# Substitutions in a minibinder against an elasmobranch cystatin-like protein

The target was a cystatin-like protein from Elasmobranchii.

Target sequence: MAIDWQCRCAFIHIVFISVSTINQGLGSKSIHPHDKEVQNSLDFAVESFNTFSKDDHLFKVTRVVSARVEDLGGLLYILDAKLGRTQCRKGADENLTSCSSTEVAGLAKKFLCHFEVLSTFWRDEKYILQSNCKPLSRQE

Starting binder sequence: MKKKEKMMRLYRYLLRLIENGDFFTYYDDDDDDYEPAGAENADYIRKQIEELLRKFLEYMLSQQ

The predicted pose of the binder on its target:
Amino acid sequence: MAIDWQCRCAFIHIVFISVSTINQGLGSKSIHPHDKEVQNSLDFAVESFNTFSKDDHLFKVTRVVSARVEDLGGLLYILDAKLGRTQCRKGADENLTSCSSTEVAGLAKKFLCHFEVLSTFWRDEKYILQSNCKPLSRQE
Amino acid sequence: MKKKEKMMRLYRYLLRLIENGDFFTYYDDDDDDYEPAGAENADYIRKQIEELLRKFLEYMLSQQ
């Protein structure tokens, strides 16, 4: 029941090591955007995005900008993707894959998102560890 | 790479995420309401990171 831990000294030492290796080197490698697990990880991340979005329409990936993977005792997928607002509304029992992007001026919304998704080997579990999105204004 | 070394790399990565504290952002050009929605998603992500750290700590202690 104690939430204090006897390992705080170890965490302090590990934090110092982490600070010393801010530029931790490039342990990640490029992976093809069509890779099955890249797509699965994007689907998982977009599902989370739509769950927390206050918009009443669903968003979907319109373009994968970058996909990288790093082996961390699980596979960390480092994904940069563009999301676009679709014509499908939340809760309308519509399949997202069949939803087209909104092309009506003034109703279209696009985001550039950075996702980091961990897939564990031991439990077939995914975790969203980063989801940073910013709007794309004046789409060209 | 050994399992222990991989777990230490994951642990360092998770600590870096907590130190930065910037693991969720969702901007709308003209809508300040997205900060509350962002806070809920950030809380969800933070809980996932805390769960992973707890599992890692339990693993480390079981190796004594």
């Amino acid at each position: 029941m104690a939430i204090d831990w006897q390992c705080r000294c170890a965490f302090i030492h590990i934090v110092f090591i982490s600070v010393s290796t801010i530029n931790q080197g490039l342990g990640s490698k490029s992976i093809h955007p069509h890779d099955k697990e890249v797509q699965n990880s994007l689907d998982f991340a977009v599902e989370s995005f739509n769950t927390f979005s206050k918009d009443d329409h669903l968003f979907k990936v319109t373009r994968v900008v970058s996909a990288r993977v790093e082996d961390l005792g699980g596979l960390l997928y480092i994904l940069d993707a563009k999301l676009g607002r679709t014509q499908c509304r939340k809760g309308a029992d519509e399949n997202l894959t069949s939803c087209s992007s909104t092309e009506v001026a003034g109703l279209a919304k696009k985001f550039l998102c950075h996702f980091e998704v961990l897939s564990t080997f031991w439990r077939d579990e995914k975790y969203i560890l980063q989801s940073n999105c910013k709007p794309l204004s004046r789409q060209e | 790479m050994k399992k222990k070394e991989k777990m230490m790399r994951l642990y360092r990565y998770l600590l870096r995420l907590i130190e930065n504290g910037d693991f969720f952002t969702y901007y709308d050009d003209d809508d300040d309401d997205y900060e509350p929605a962002g806070a809920e998603n950030a809380d969800y992500i933070r809980k996932q990171i805390e769960e992973l750290l707890r599992k890692f700590l339990e693993y480390m202690l079981s190796q004594q």

All structures and binding outcomes below were computed, and none was measured.

## 1. Arg12 to Pro

With Arg12 to Pro, the predicted interaction was essentially undisturbed, and the starting design remained the incumbent. Neither residue made a consistent contact with the target from this position in the binder's first helix. Proline tends to disrupt helices, and the pose did shift, but without evident cost.

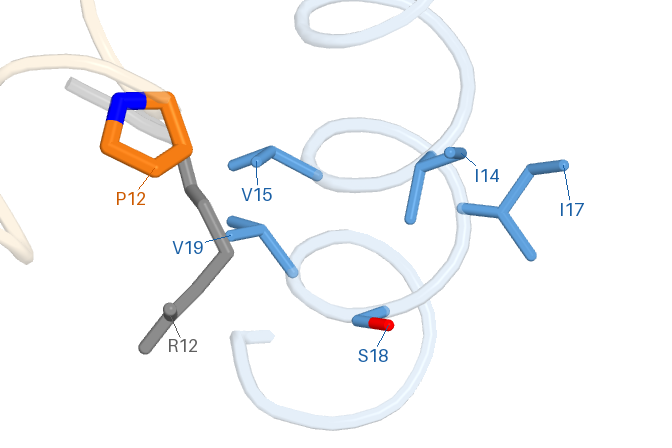
Arg12 to Pro, with the old side chain in gray, the new one in orange and target residues, including Ile14, Val15 and Ile17, in blue. Each close-up shows one of several predicted models, with close polar atoms joined by dashes; some don't hold up in repeat predictions, and the text doesn't count them.

## 2. Leu52 to Val

All told, the Leu52 to Val variant was predicted to bind more strongly, and it became the incumbent. In the binder's second helix, leucine had rested against target Leu118, Tyr127 and Leu129, whereas valine no longer reached Leu129. However, binder Ile49 now met that residue, and binder Tyr44 and Gln48 packed against target Ile128. The shorter side chain may have let the helix settle more snugly.

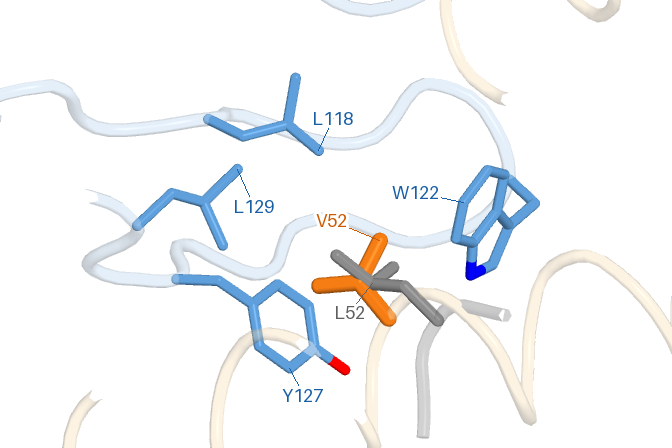
Leu52 to Val, with target Leu118, Trp122, Tyr127 and Leu129.

## 3. Phe23 to Met

The Phe23 to Met variant was no different from the incumbent in predicted binding and was set aside. This binder loop residue lost its packing against target Gln130 but kept its backbone hydrogen bond to target Ser131, which did not require an aromatic ring.

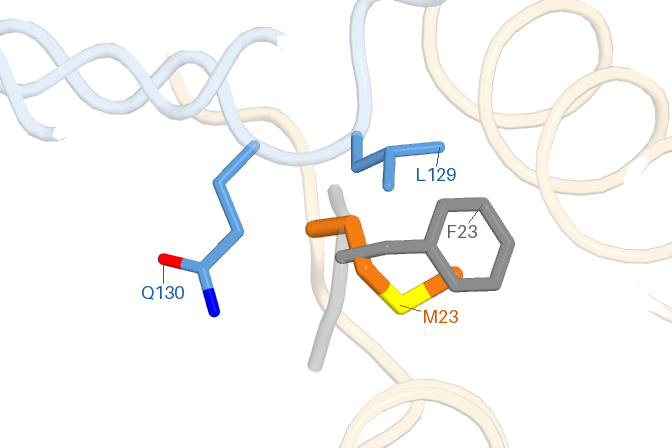
Phe23 to Met, beside target Leu129 and Gln130.

## 4. Phe23 to Leu

Phe23 to Leu yielded a binder expected to grip about as firmly as the incumbent, which was retained. Like methionine, leucine gave up target Gln130 and preserved the backbone bond to target Ser131, again suggesting that the ring contributed little.

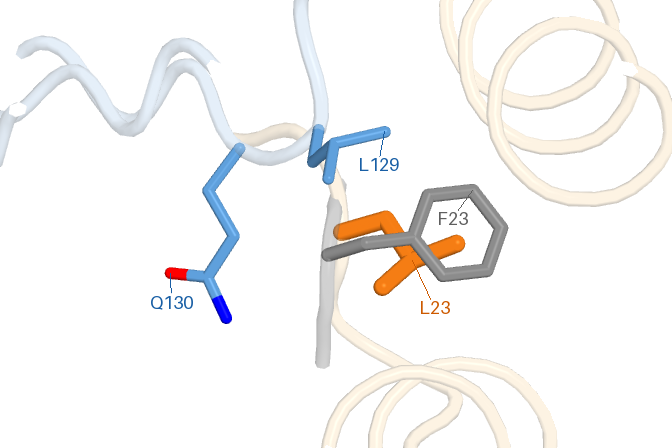
Phe23 to Leu, beside target Leu129 and Gln130.

## 5. Asn41 to Tyr

Against the incumbent, Asn41 to Tyr was computed to be stronger, and it was carried forward. From the binder's second helix, asparagine had touched only target Phe52. Tyrosine lay against target Ser48, Phe49, Phe52 and Ser131, and formed hydrogen bonds to Ser131 and the Phe49 backbone. A large ring with a polar tip probably suited this mixture of aromatic and hydroxyl groups, spanning the target's helix and a neighbouring strand.

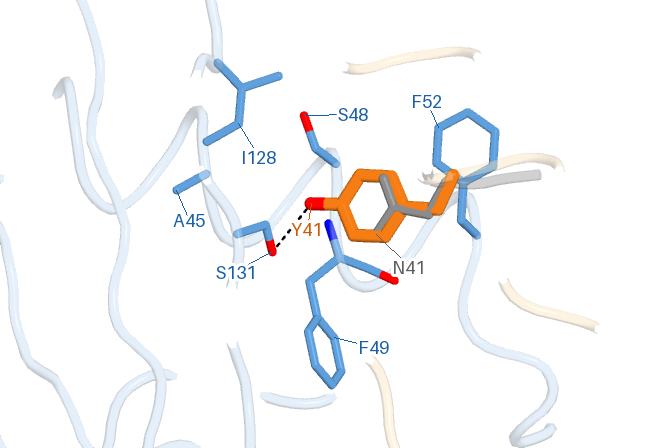
Asn41 to Tyr, with the old binder laid onto the new pose, among target Ser48, Phe49, Phe52 and Ser131.

## 6. Tyr26 to His

With Tyr26 to His, predicted affinity stayed about where it was, and the incumbent stood. Both rings leaned on target Phe49 from the binder's strand, so histidine apparently reproduced the contact without adding to it.

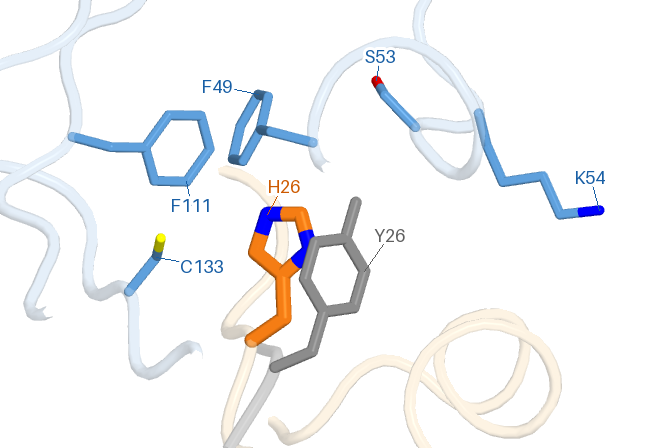
Tyr26 to His, with target Phe49, Phe111 and Cys133.

## 7. Glu50 to Lys

Glu50 to Lys left the modelled interaction largely undisturbed and was not kept. The charge reversal in the binder's second helix removed a contact with target Trp5. Elsewhere, binder Phe24 met target Ser131, and binder Lys55 no longer sat close to the like charge of target Arg123. These changes may have been minor or may have cancelled.

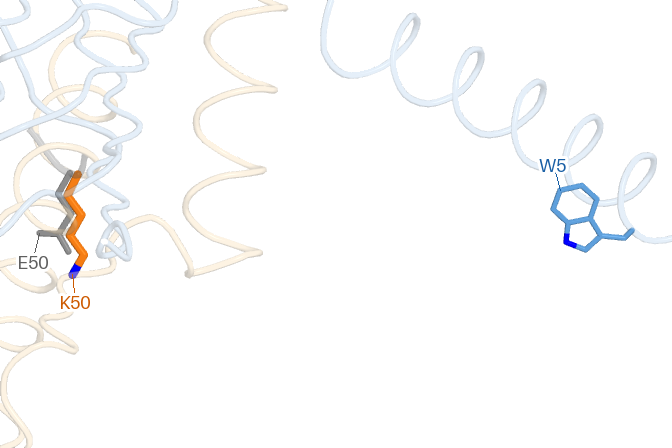
Glu50 to Lys, near target Trp5.

## 8. Tyr13 to Arg

Overall, the Tyr13 to Arg variant was predicted to bind no differently, leaving the incumbent in place. In the binder's first helix, tyrosine had nestled against target Leu72, Leu76 and Leu129 and hydrogen-bonded to Glu116. Arginine instead formed salt bridges with target Glu70 and Glu116, while binder Leu14 took up contact with Leu129. Charge pairing seemed an even trade for aromatic packing where acidic and hydrophobic surfaces adjoined.

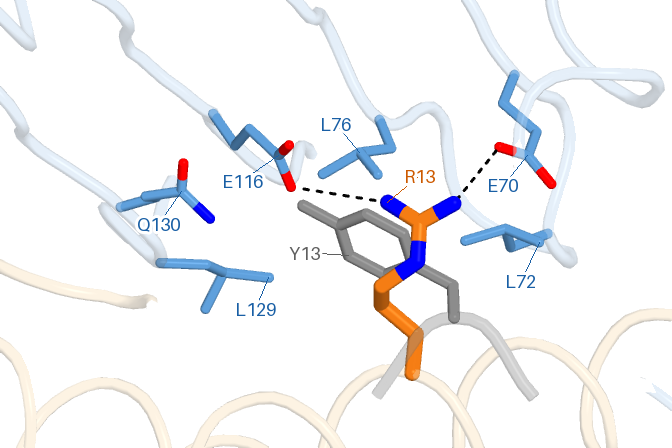
Tyr13 to Arg, with target Glu70, Leu72, Leu76, Glu116 and Leu129.

## 9. Glu40 to Leu

The Glu40 to Leu variant matched the incumbent in predicted binding and was not adopted. Either side chain touched target Phe52 from the binder's second helix, and binder Phe24 gained contact with target Ser131. Although leucine is a natural partner for an aromatic ring, the added hydrophobicity brought no evident benefit.

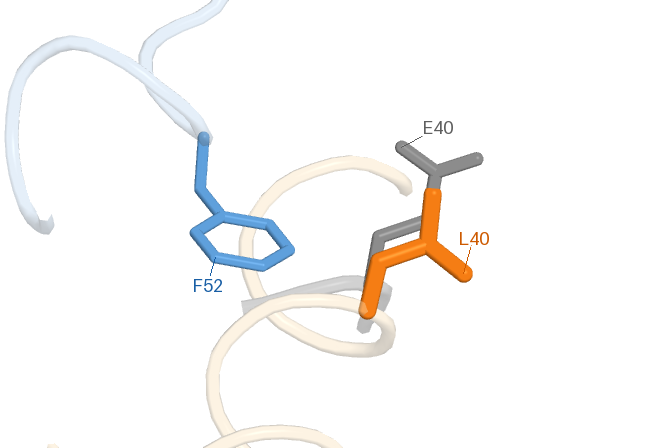
Glu40 to Leu, beside target Phe52.

## 10. Arg12 to Ile

Arg12 to Ile gave a binder modelled to hold the target just as firmly, so the incumbent was unchanged. Arginine had only grazed target Asn23, whereas isoleucine lay against target Phe16; binder Leu10 meanwhile lost target Trp122. Together with the proline result, this suggested that little depended on binder position 12.

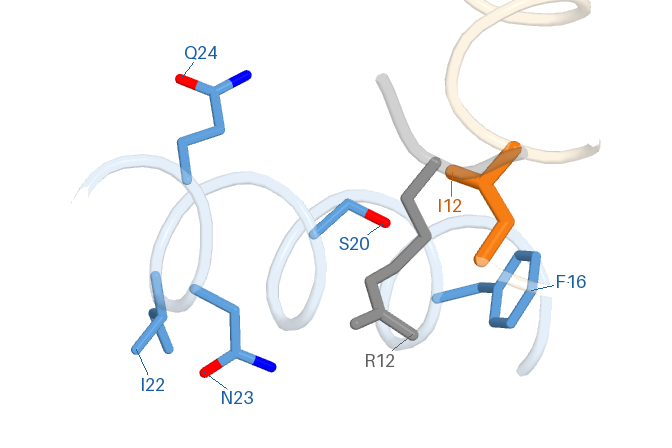
Arg12 to Ile, with target Phe16, Ile22 and Asn23.

## 11. Met7 to Leu, Thr25 to Ser and Tyr26 to Met

Met7 to Leu, Thr25 to Ser and Tyr26 to Met together were predicted to be stronger than the incumbent, and all were carried forward. Leu7, in the binder's first helix, kept the contact with target Phe121. On the binder's strand, Ser25 lost threonine's packing against target Asn132 but preserved the hydrogen bonds to Asn132 and the Ser131 and Cys133 backbones. Met26 reached target Phe111 as well as Phe49.

Binder Tyr27 also gained a backbone bond to target Cys133, and binder Phe24 met target Ser131, while binder Leu10 lost target Trp122. Flexible methionine may have fitted the phenylalanines better than a rigid ring, but no substitution could be credited individually.

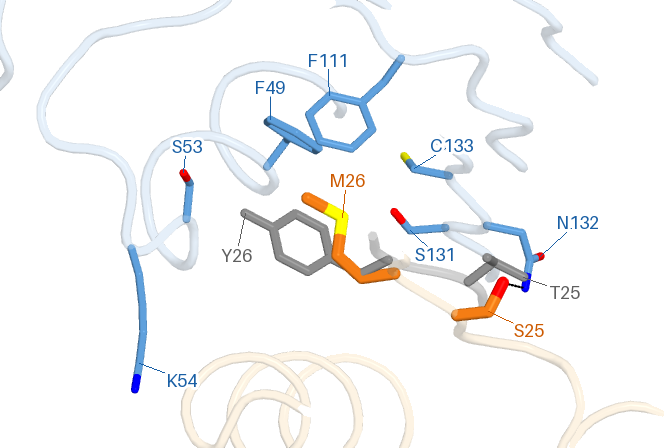
Thr25 to Ser and Tyr26 to Met, with target Phe49, Phe111, Ser131, Asn132 and Cys133.

## 12. Arg16 to Lys, Phe23 to Trp and Ala37 to Leu

With Arg16 to Lys, Phe23 to Trp and Ala37 to Leu, predicted affinity fell, and the set was discarded. Binder position 16, in the first helix, still had no lasting target contact. Trp23 kept the loop's contacts with target Gln130 and Ser131, and Leu37, in the second helix, still touched target Lys54. The only loss was between binder Tyr27 and target Pro135, so the contacts did not clearly explain the decline.

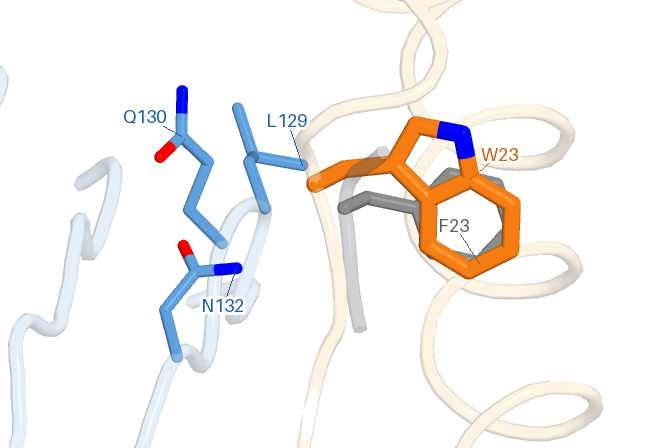
Phe23 to Trp, with target Leu129, Gln130 and Asn132.

## 13. Val52 to Leu

Due to Val52 to Leu, the predicted interaction was severely undermined, and valine was retained. The restored leucine reached target Trp122 and Leu129 in addition to Leu118 and Tyr127, while binder Lys55 lost its contact with Trp122. Touching more of the target was thus no guarantee of a better fit; as step 2 suggested, the longer side chain may have crowded this hydrophobic site.

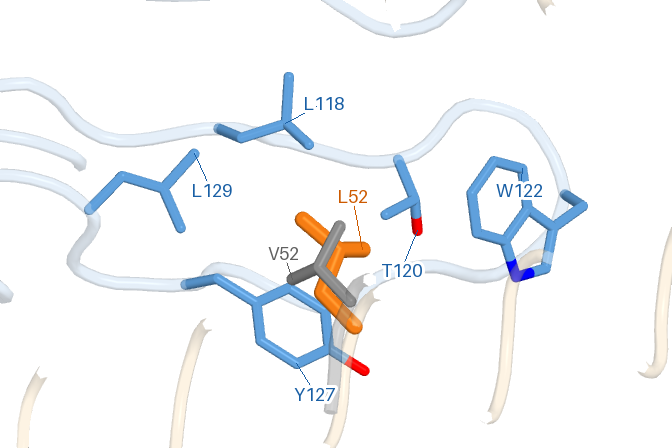
Val52 to Leu, with target Leu118, Trp122, Tyr127 and Leu129.

## 14. Met26 to Tyr, Phe56 to Tyr and Tyr59 to Leu

Taken together, Met26 to Tyr, Phe56 to Tyr and Tyr59 to Leu gave a variant predicted to bind more weakly, and none was kept. Tyr26 held target Phe49 but lost Phe111, and binder Tyr27 lost its backbone bond to target Cys133, reversing gains from step 11. In the binder's second helix, Tyr56 gave up a faint contact with target Trp122, while Leu59 touched Trp122 as well as Phe121. The result was consistent with a preference for Met26 but did not isolate it.

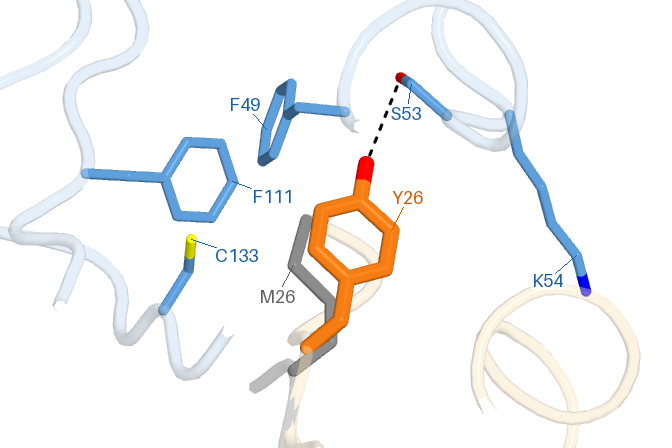
Met26 to Tyr, with target Phe49, Phe111 and Cys133.

## 15. Phe56 to Ile

The Phe56 to Ile variant was a stronger predicted binder than the incumbent and replaced it. Both side chains merely brushed target Trp122, so local contacts did not explain the gain. In the binder's first helix, Leu7 met target Gly73, Leu14 met target Leu129 and Tyr13 hydrogen-bonded to target Gln130. Binder Arg9, Tyr13 and Phe23 lost their packing against target Leu72, Leu76 and Gln130, respectively. The smaller residue may have allowed the helices to reseat.

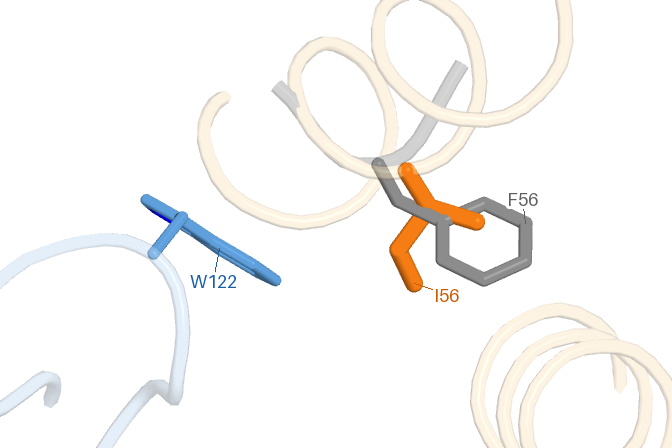
Phe56 to Ile, near target Trp122.

## 16. Lys55 to Ser

Lys55 to Ser yielded a binder expected to grip more firmly, and it became the incumbent. From the binder's second helix, lysine had lain against target Trp122, formed a salt bridge with Glu125 and hydrogen-bonded to Tyr127. Serine instead hydrogen-bonded to Trp122 and touched target Arg123. That arginine now formed salt bridges with binder Glu51 and Glu58, and binder Ile56 settled against Trp122. Removing a long, positive side chain plausibly let the arginine approach the binder's glutamates.

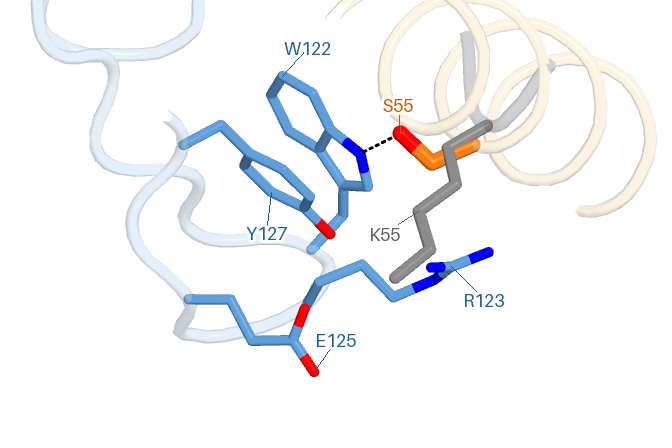
Lys55 to Ser, with target Trp122, Arg123, Glu125 and Tyr127.

## 17. Val52 to Leu

Against the incumbent, now carrying Ile56 and Ser55, Val52 to Leu was computed to be weaker and was rejected. Leucine again added target Leu129 to Leu118 and Tyr127, and binder Asp29 met target Pro135. However, binder Tyr44 lost target Ile128 and binder Ser55 lost target Arg123. The penalty was milder than in step 13, but again suggested that extra length here disturbed neighbouring contacts.

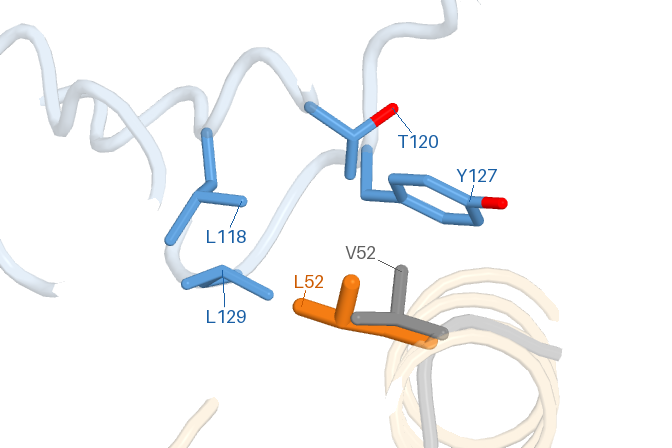
Val52 to Leu, with target Leu118, Thr120, Tyr127 and Leu129.

## The final design and what the target favored

The best design emerged from step 16 and carried Leu7, Ser25, Met26, Tyr41, Val52, Ser55 and Ile56. It was predicted to bind far better than the starting design, with a confidently modelled interface.

Final binder sequence: MKKKEKLMRLYRYLLRLIENGDFFSMYDDDDDDYEPAGAEYADYIRKQIEEVLRSILEYMLSQQ

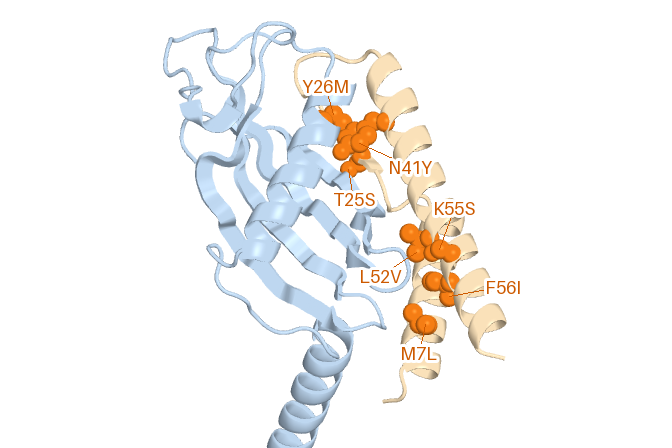
The final complex, with the target in pale blue, the binder in pale orange and side chains differing from the start as orange spheres.

The predictions favored a binder that paired its backbone with target Ser131 and Cys133, through positions 23 and 25, and covered the hydrophobic surfaces on either side. At target Phe49 and Phe52, they favored a large aromatic with a hydrogen-bonding tip, binder Tyr41. Flexible Met26 extended this coverage to target Phe111, although it was only tested alongside other substitutions.

Across target Leu118, Tyr127, Ile128 and Leu129, compact Val52 was preferred, with binder Tyr44, Ile45, Gln48 and Ile49 supplying the surrounding contacts. Near target Trp122 and Arg123, the models favored aliphatic Ile56 and small, neutral Ser55, flanked by acidic Glu51 and Glu58. In the first helix, binder Lys6 paired with target Asp71, Leu10 covered target Leu72 and Leu118, and position 13 accepted tyrosine or arginine facing target Glu116.

The single substitutions tried at binder positions 12, 23, 40 and 50 made little predicted difference. The predictions argued most consistently against leucine at position 52, and also disfavored lysine at 55 and phenylalanine at 56, where smaller side chains fared better.